# Design review: a nanobody against 30S ribosomal protein S8

Target, 30S ribosomal protein S8 from Pucciniales (possibly a single domain): MSRRIIRPSLPYDLCAHLQNSARSRFRTVPVPSSALNLSLLSILLDQGFISSLTRGTTKAPDPVGFLASPISQRRLWIEHKFRDEQPVLRAAKLVSKPSLRVYKDRELLTRFISQQLTLGEICVVRSIDGQFLWEAREALKHLDNQQSIEVICRVSS

Starting nanobody, numbered sequentially along the chain: EVQLVESGGGLVKPGGSLRLSCAASGFTFSTYAMAWFRQAPGKEREFVSAIDVVSSTKYADSVKGRFTISRDNAKNSLYLQMNSLRAEDTAVYYCARNTYGLQLSSLSYYYYWGQGTLVTVSS

Predicted complex (target, then binder):
């Protein structure tokens, strides 16, 4: 009989929300405050897909109110970036899915980056232990000793 | 290239205070969590404090209430205010940049380090 194996969660709600809110042209949107969301959004901020990242409540960006809120009501507020009236973040699509997780070793990741990502597109990857995220090109600088890494999502303009 | 340069270390008597600074360059400072670690002679490098991209903080139990981490993203600078210093706080203090790790206190999530600044607490 098969047993369900518990694996680190996937950010499918975040990816869907970012893509949908960008397509709907919302400028400022909240997401639940979590370590995974904070790490992924920090990469998007660094890579220029969003213009700001702030702590807040369910109602607004509000760093003071964040500290006063119950954990379940804490939010990370982002601002979408727009260029020529188009969102910079146009797509955020999972590569790993609950039904099939995608892992690549260093060689396969290098080929994936060179052959499948377009200019300006990034891929977010996660360590096997689930403890940190990287942009895929940055991951290659640090993965000399790792066998594989999980490919989480692609983000494109 | 990523550069982290610590300053503000020195000799101080027990009960005294010091403020450490870390000047960052070569990367977008505001998008990274940052930390202070320390290493006493003959001991392993240990976590002191961290601050994330939305300024949430974490402290080692041994320094809670005495040390305060802060950041100034406009100046690309990280700070550690150290009060009520004790002899056991004597160490080289290192500024470090997190690599988007989900736990800020784990040494294994820091690949970029400063050269360190020596803090000596003695009579």
């Amino acid at each position: 009989m098969s047993r369900r194996i518990i694996r680190p969660s996937l950010p499918y709600d975040l990816c869907a929300h970012l893509q949908n809110s960008a397509r709907s042209r919302f400028r400022t949107v909240p997401v639940p405050s979590s370590a995974l969301n904070l790490s992924l959004l920090s990469i998007l901020l660094d890579q220029g897909f969003i213009s700001s990242l702030t702590r807040g409540t369910t109602k607004a960006p509000d760093p003071v109110g964040f500290l006063a809120s119950p954990i379940s009501q804490r939010r990370l507020w982002i601002e979408h970036k727009f260029r020529d009236e188009q969102p910079v973040l146009r797509a955020a699509k999972l590569v790993s899915k609950p039904s099939l997780r995608v892992y690549k070793d260093r060689e396969l990741l290098t080929r994936f980056i060179s052959q499948q990502l377009t200019l300006g597109e990034i891929c977010v990857v996660r360590s096997i232990d689930g403890q940190f995220l990287w942009e895929a090109r940055e991951a290659l600088k640090h993965l000399d000793n790792q066998q594989s890494i999980e490919v989480i999502c692609r983000v494109s303009s | 290239e990523v550069q982290l340069v610590e300053s503000g270390g020195g000799l101080v008597k027990p009960g005294g205070s010091l403020r450490l600074s870390c000047a960052a360059s070569g990367f977008t400072f505001s998008t990274y969590a940052m930390a202070w670690f320390r290493q006493a002679p003959g001991k392993e490098r240990e976590f002191v404090s961290a601050i994330d991209v939305v300024s949430s903080t974490k402290y080692a139990d041994s320094v809670k209430g005495r040390f305060t981490i802060s950041r100034d993203n406009a100046k690309n600078s990280l700070y550690l205010q150290m009060n009520s210093l004790r002899a056991e706080d004597t160490a080289v203090y290192y500024c470090a940049r997190n690599t988007y790790g989900l736990q800020l206190s784990s040494l294994s999530y820091y690949y970029y380090w400063g050269q360190g600044t020596l803090v000596t607490v003695s009579s």

The structures and binding effects described here were predicted by computation, and none is an experimental finding.

## The CDR3 tyrosines

The first replacement was Tyr112Asn, at a CDR3 tyrosine that hydrogen-bonded to the target's Glu138 and His142 and rested against the histidine. Predicted affinity fell far below that of the starting design, which remained the incumbent. The variant could not be placed reliably on the target. Asparagine was probably too short to reach this helix as the tyrosine had.

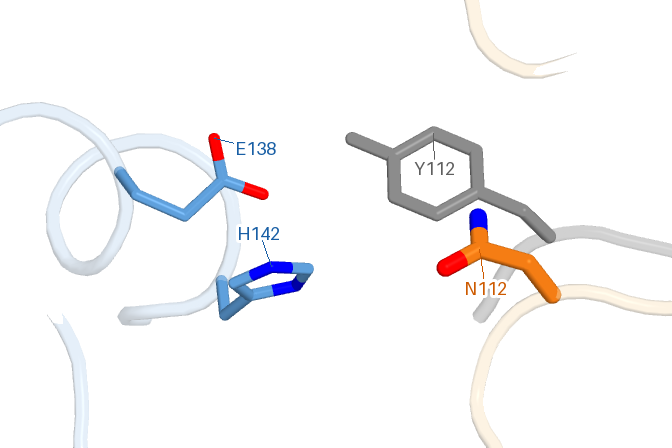
Tyr112Asn beside target Glu138 and His142, with the old side chain in gray, the new one in orange and target residues in blue. The close-ups each come from a single predicted structure, whose polar contacts are dashed; the text counts only contacts that most of the models share.

Tyr100Asp changed a CDR3 residue that lay against target Ser42 and Ile43 and made backbone hydrogen bonds with Ser39 and Leu133. With it, the binder was expected to bind much less tightly, and it was dropped. No dependable complex emerged, plausibly because a short, charged side chain could not cover the target's nonpolar Ile43.

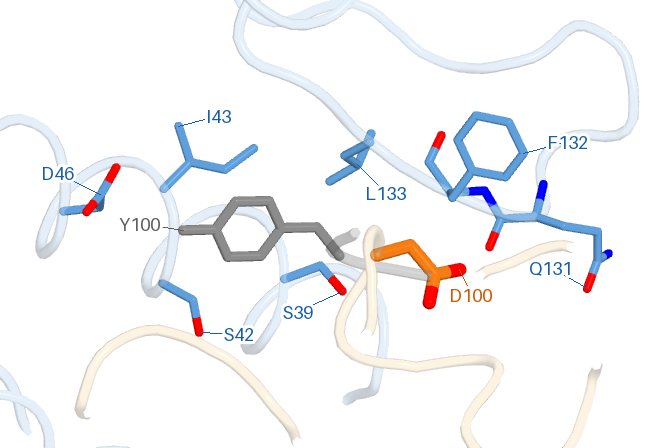
Tyr100Asp laid onto the incumbent's pose, near target Ser39, Ser42, Ile43 and Leu133.

## CDR2 and the contacts around target Trp134

Ser56Gly/Thr99Ser/Tyr111His altered two loops. In CDR2, Ser56 had hydrogen-bonded to target Arg55. In CDR3, Thr99 had touched target Trp134, and Tyr111 both Trp134 and His142. The modelled consequence was a large gain in binding, and this design became the incumbent.

Gly56 only grazed target Arg55, Ser99 brushed Phe132, Leu133 and Trp134, and His111 kept the contact with His142. Binder Leu102 now reached target Leu36, while binder Val54 lost its backbone hydrogen bond to Arg55. These mostly lighter contacts did not explain the gain. Smaller residues may have eased crowding, but no single replacement could be credited.

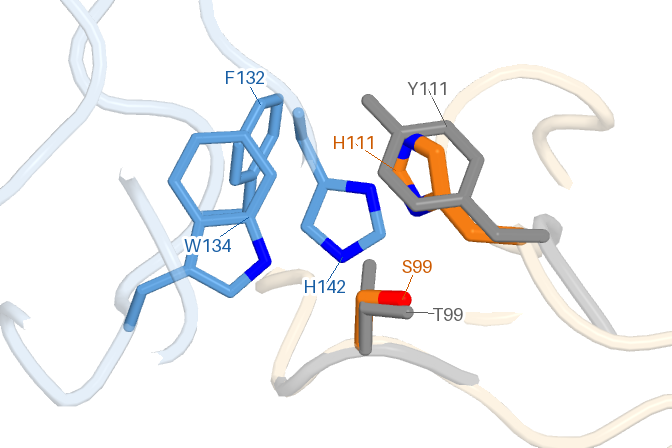
Tyr111His and Thr99Ser with target Phe132, Trp134 and His142.

Ser55Gly removed a CDR2 side chain that had no stable contact with the target. Against the incumbent, it was predicted to bind better, and it was carried forward. Glycine made no lasting contact either, so any benefit was probably indirect, perhaps a CDR2 turn that formed with less strain.

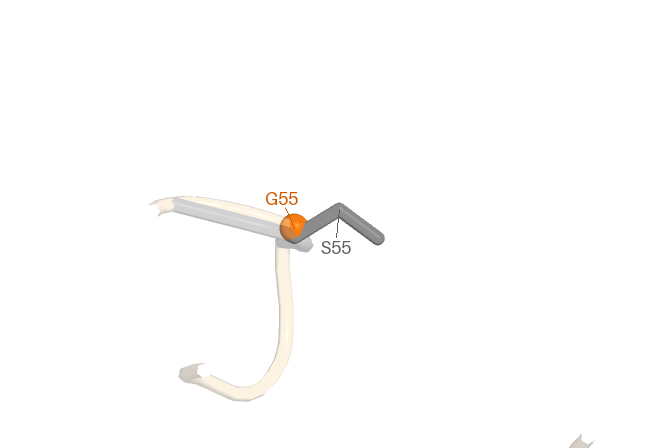
Ser55Gly, with no target residue near enough to be drawn.

## The target helix around Ser42 and the neighbouring strand

Tyr100Phe took the hydroxyl off the binder ring that lay against target Ser42, Ile43 and, by now, Leu133. The variant showed far poorer computed binding and was set aside. Phenylalanine kept the backbone hydrogen bonds and the contacts with Ser42 and Ile43, but no longer packed against Leu133. Binder Ser99 also lost target Trp134, although binder Tyr32 and Tyr109 gained hydrogen bonds to target Asp46 and Gln131, respectively. The hydroxyl may have helped seat the loop, but the contacts only partly explained so large a loss.

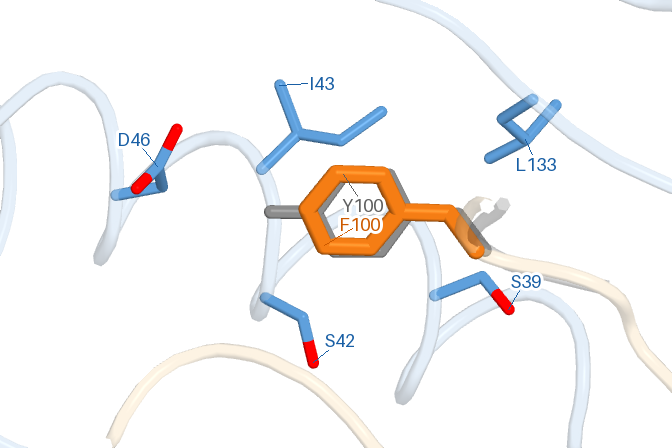
Tyr100Phe among target Ser39, Ser42, Ile43, Asp46 and Leu133.

Val54Ile enlarged a CDR2 residue nestled between the target's helical Leu38 and strand residues Leu53, Thr54 and Arg55. Predicted affinity decreased sharply relative to the incumbent, so valine stayed. Isoleucine lost Thr54 while keeping the other neighbours. Since both side chains are nonpolar and β-branched, the likely problem was a lack of room for the extra carbon.

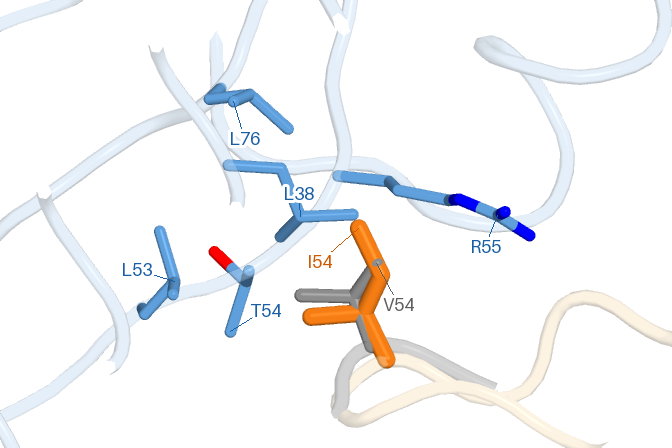
Val54Ile with target Leu38, Leu53, Thr54, Arg55 and Leu76.

Thr31Trp replaced a CDR1 threonine that touched target Leu45 and Asp46 and hydrogen-bonded to the aspartate. With tryptophan, the binder was expected to bind far less tightly, and the incumbent stood. Its position on the target was uncertain. The indole probably demanded too much space beside the helix and could not stand in for the hydroxyl.

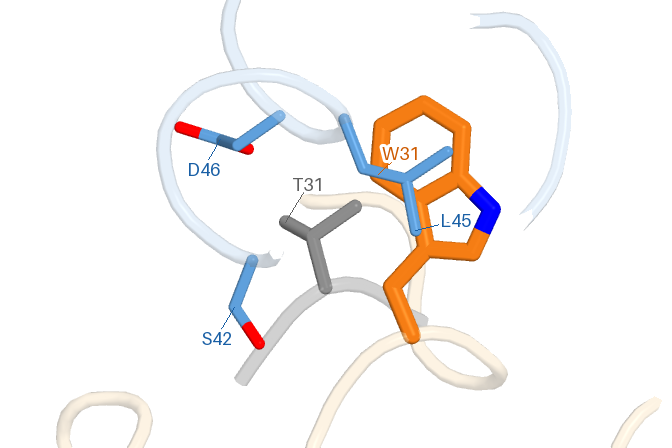
Thr31Trp beside target Ser42, Leu45 and Asp46.

Val54Gln put an amide where the binder's valine met target Leu38 and the strand from Leu53 to Arg55. The computed effect on complex formation was a large loss, and valine was retained. No trustworthy arrangement was found. Like isoleucine, glutamine may have been too large, with the added cost of bringing a polar group between leucines.

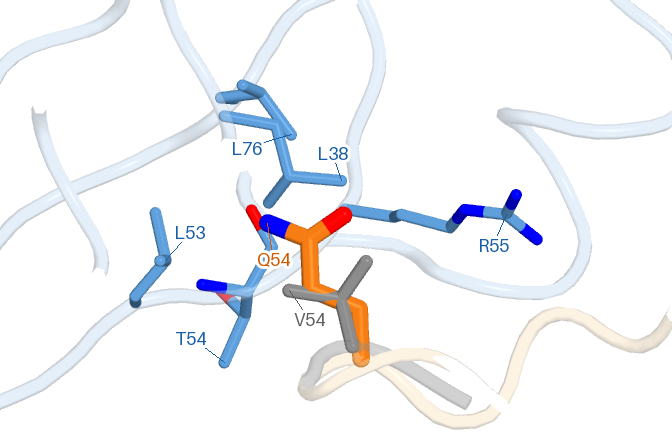
Val54Gln laid onto the incumbent's pose, near target Leu38, Leu53, Thr54 and Arg55.

Thr31Val exchanged a hydroxyl for a methyl in the binder residue facing target Leu45 and Asp46. Compared with the incumbent, it was predicted to be far worse and was not kept. Valine still touched both residues but lost the hydrogen bond to Asp46, which bonded to binder Tyr32 instead. Because valine is nearly the same shape as threonine, this pointed to the hydroxyl as the important feature.

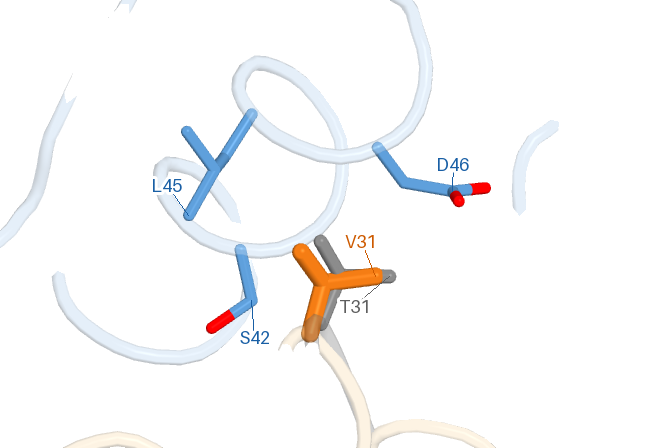
Thr31Val beside target Ser42, Leu45 and Asp46.

## The middle of CDR3 and the CDR1 flank

Leu102Asp changed a CDR3 leucine that rested on target Ala35 and Gln131 and paired with the backbone of Gln131. The variant showed much poorer predicted binding and was discarded. It had no well-defined bound position. A carboxylate was probably costly to strip of water at a spot that suited a hydrocarbon side chain.

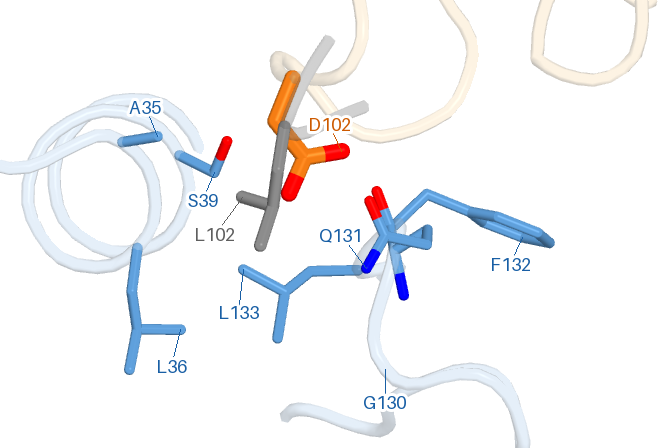
Leu102Asp laid onto the incumbent's pose, near target Ala35, Leu36 and Gln131.

Tyr32Pro altered a CDR1 residue that only skimmed target Asp46. Modelled affinity dropped steeply, leaving the incumbent in place. Proline made no persistent target contact. Binder Val53 gained a contact with target Leu38, while binder Tyr100 stopped packing against Leu133. Proline restricts the backbone and lacks an amide hydrogen, so it may have distorted the loop carrying Thr31.

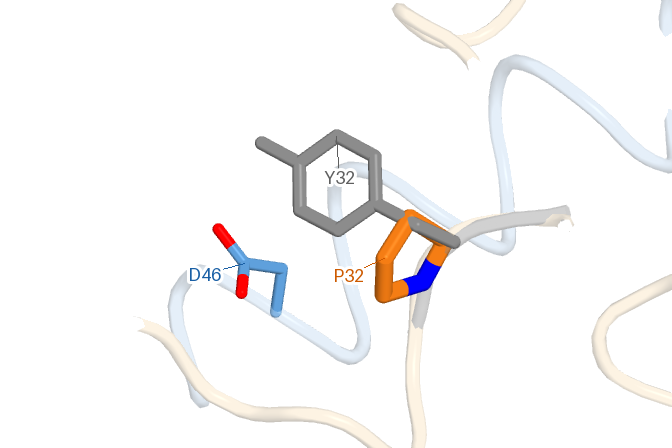
Tyr32Pro near target Asp46.

Ser99Asn/Tyr100Leu/Leu102Val reworked the middle of CDR3. Ser99 had leaned on target Trp134, Tyr100 on Ser42, Ile43 and Leu133, and Leu102 on Ala35 and Gln131. With these replacements, the binder was expected to bind much less tightly, and none was adopted. The complex could not be modelled with confidence. The loop probably lost its fit, though the blame could not be divided among the three.

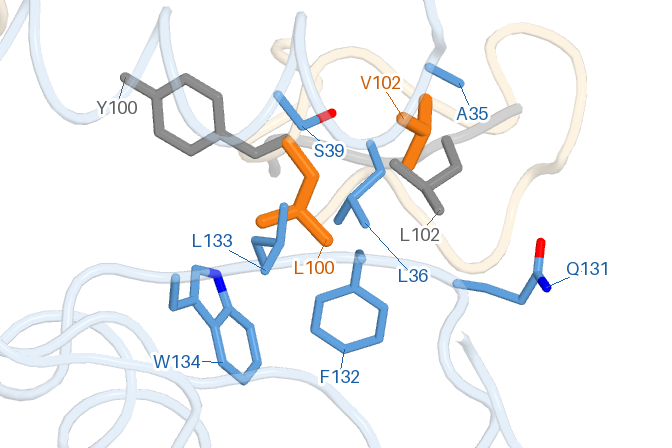
Tyr100Leu and Leu102Val laid onto the incumbent's pose, near target Ala35, Ser39, Gln131 and Leu133.

Ser99Phe placed an aromatic ring where the binder's serine touched target Trp134. The predicted consequence was a loss in binding, so serine remained. Phenylalanine also lay against Trp134 and gained no other partner. The contacts offered no clear explanation, although the position may prefer a small residue.

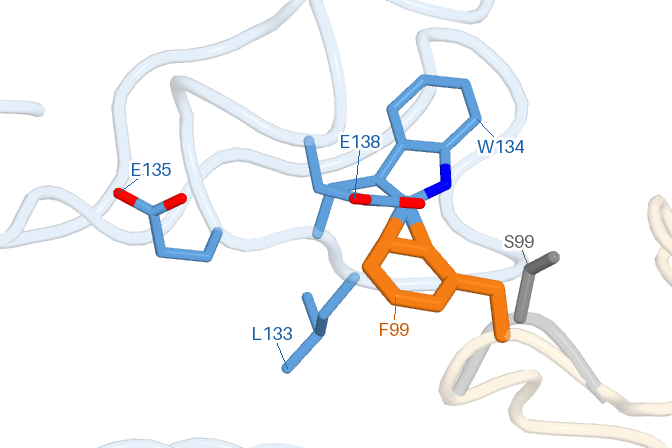
Ser99Phe with target Leu133, Trp134, Glu135 and Glu138.

Thr31Met introduced a long, flexible side chain where the binder's threonine touched target Leu45 and bonded to Asp46. Against the incumbent, its computed binding was far worse, and threonine was kept. No reliable placement resulted. Methionine, valine and tryptophan differ widely in shape but all lack a hydroxyl, which strengthened the case for a small hydrogen-bond donor here.

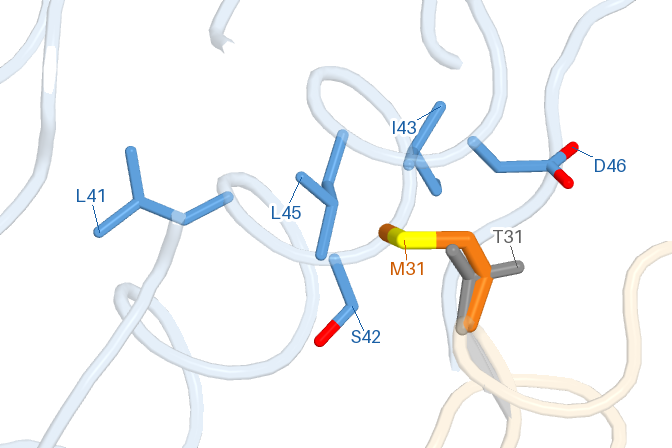
Thr31Met laid onto the incumbent's pose, near target Ser42, Leu45 and Asp46.

## The target's acidic residues and its Gln131 loop

Tyr32Lys/Arg97Asn/Tyr112Arg redistributed the binder's positive charge. Tyr32 had lightly touched target Asp46, Arg97 in CDR3 had formed a salt bridge with target Glu138, and Tyr112 had hydrogen-bonded to Glu138 and His142. The variant showed far poorer modelled binding and was not carried forward.

Lys32 formed a salt bridge with target Asp46, but Asn97 and Arg112 had no stable partners. Binder Tyr100 gained a hydrogen bond to Asp46 and lost its backbone bond to target Ser39. Binder Ser99 traded target Trp134 for Phe132, which binder His111 no longer touched. The new salt bridge apparently could not offset the losses around Glu138, although the replacements were not tested separately.

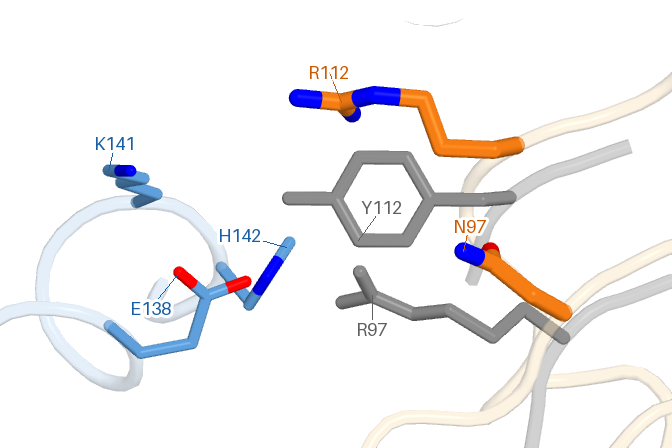
Tyr112Arg and Arg97Asn with target Glu138, Lys141 and His142.

Tyr109Thr shortened a CDR3 side chain that lay on the target's loop residues Gln131 and Phe132. Predicted affinity increased, and this design became the incumbent. Threonine kept both contacts. Elsewhere, binder Ser99 gained a backbone-to-backbone hydrogen bond with target Leu133, while target Ser39 gained packing from binder Tyr100 and a hydrogen bond with the backbone of binder Gly101. The smaller side chain may have let CDR3 settle closer.

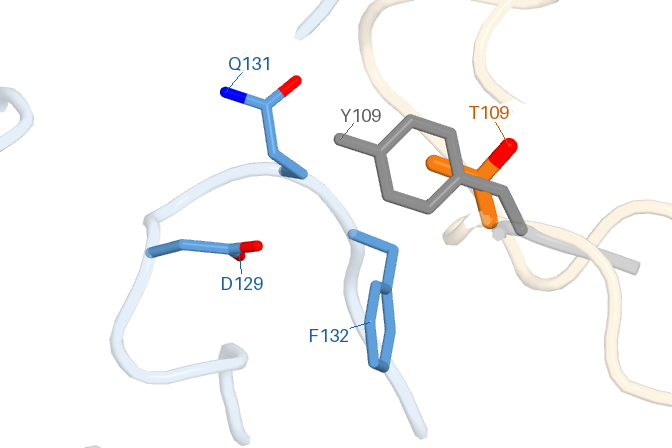
Tyr109Thr with target Asp129, Gln131 and Phe132.

## The interface as a whole

The highest-ranked design carried Ser55Gly/Ser56Gly/Thr99Ser/Tyr109Thr/Tyr111His. It was predicted to bind far better than the starting nanobody, with a confidently modelled interface.

Its sequence: EVQLVESGGGLVKPGGSLRLSCAASGFTFSTYAMAWFRQAPGKEREFVSAIDVVGGTKYADSVKGRFTISRDNAKNSLYLQMNSLRAEDTAVYYCARNSYGLQLSSLSTYHYWGQGTLVTVSS

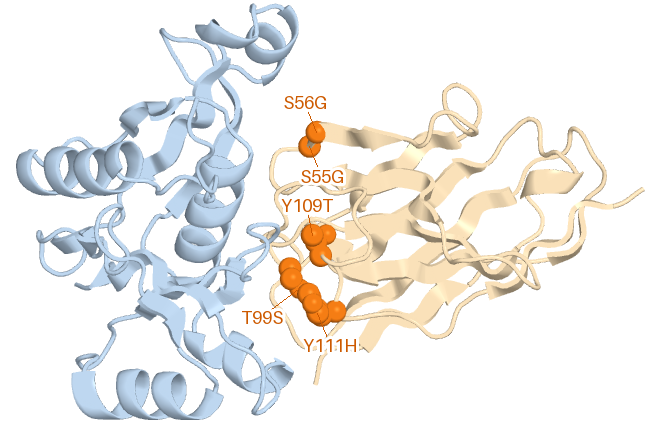
The whole final complex, with the target in pale blue, the binder in pale orange and side chains that differ from the start as orange spheres.

The predictions favored a binder built around Tyr100, hydroxyl included, against target Ser39, Ser42, Ile43 and Leu133, with nonpolar Leu102 beside target Ala35 and Leu36. Backbone hydrogen bonds tied this stretch of CDR3 to target Ser39, Gln131 and Leu133. They also favored a small hydroxyl-bearing residue, Thr31, at target Asp46, a compact nonpolar Val54 between target Leu38 and Leu53, and the long reach of Arg97 and Tyr112 toward the helix bearing target Glu138 and His142.

Around these anchors, smaller binder residues were preferred: glycine at 55 and threonine at 109 individually, and Gly56, Ser99 and His111 as a set. The predictions argued against extra bulk at binder positions 31, 54 and 99, aspartate at 100 or 102, proline at 32, and giving up the contacts with target Glu138. Even the conservative replacements Thr31Val, Val54Ile and Tyr100Phe carried large predicted costs.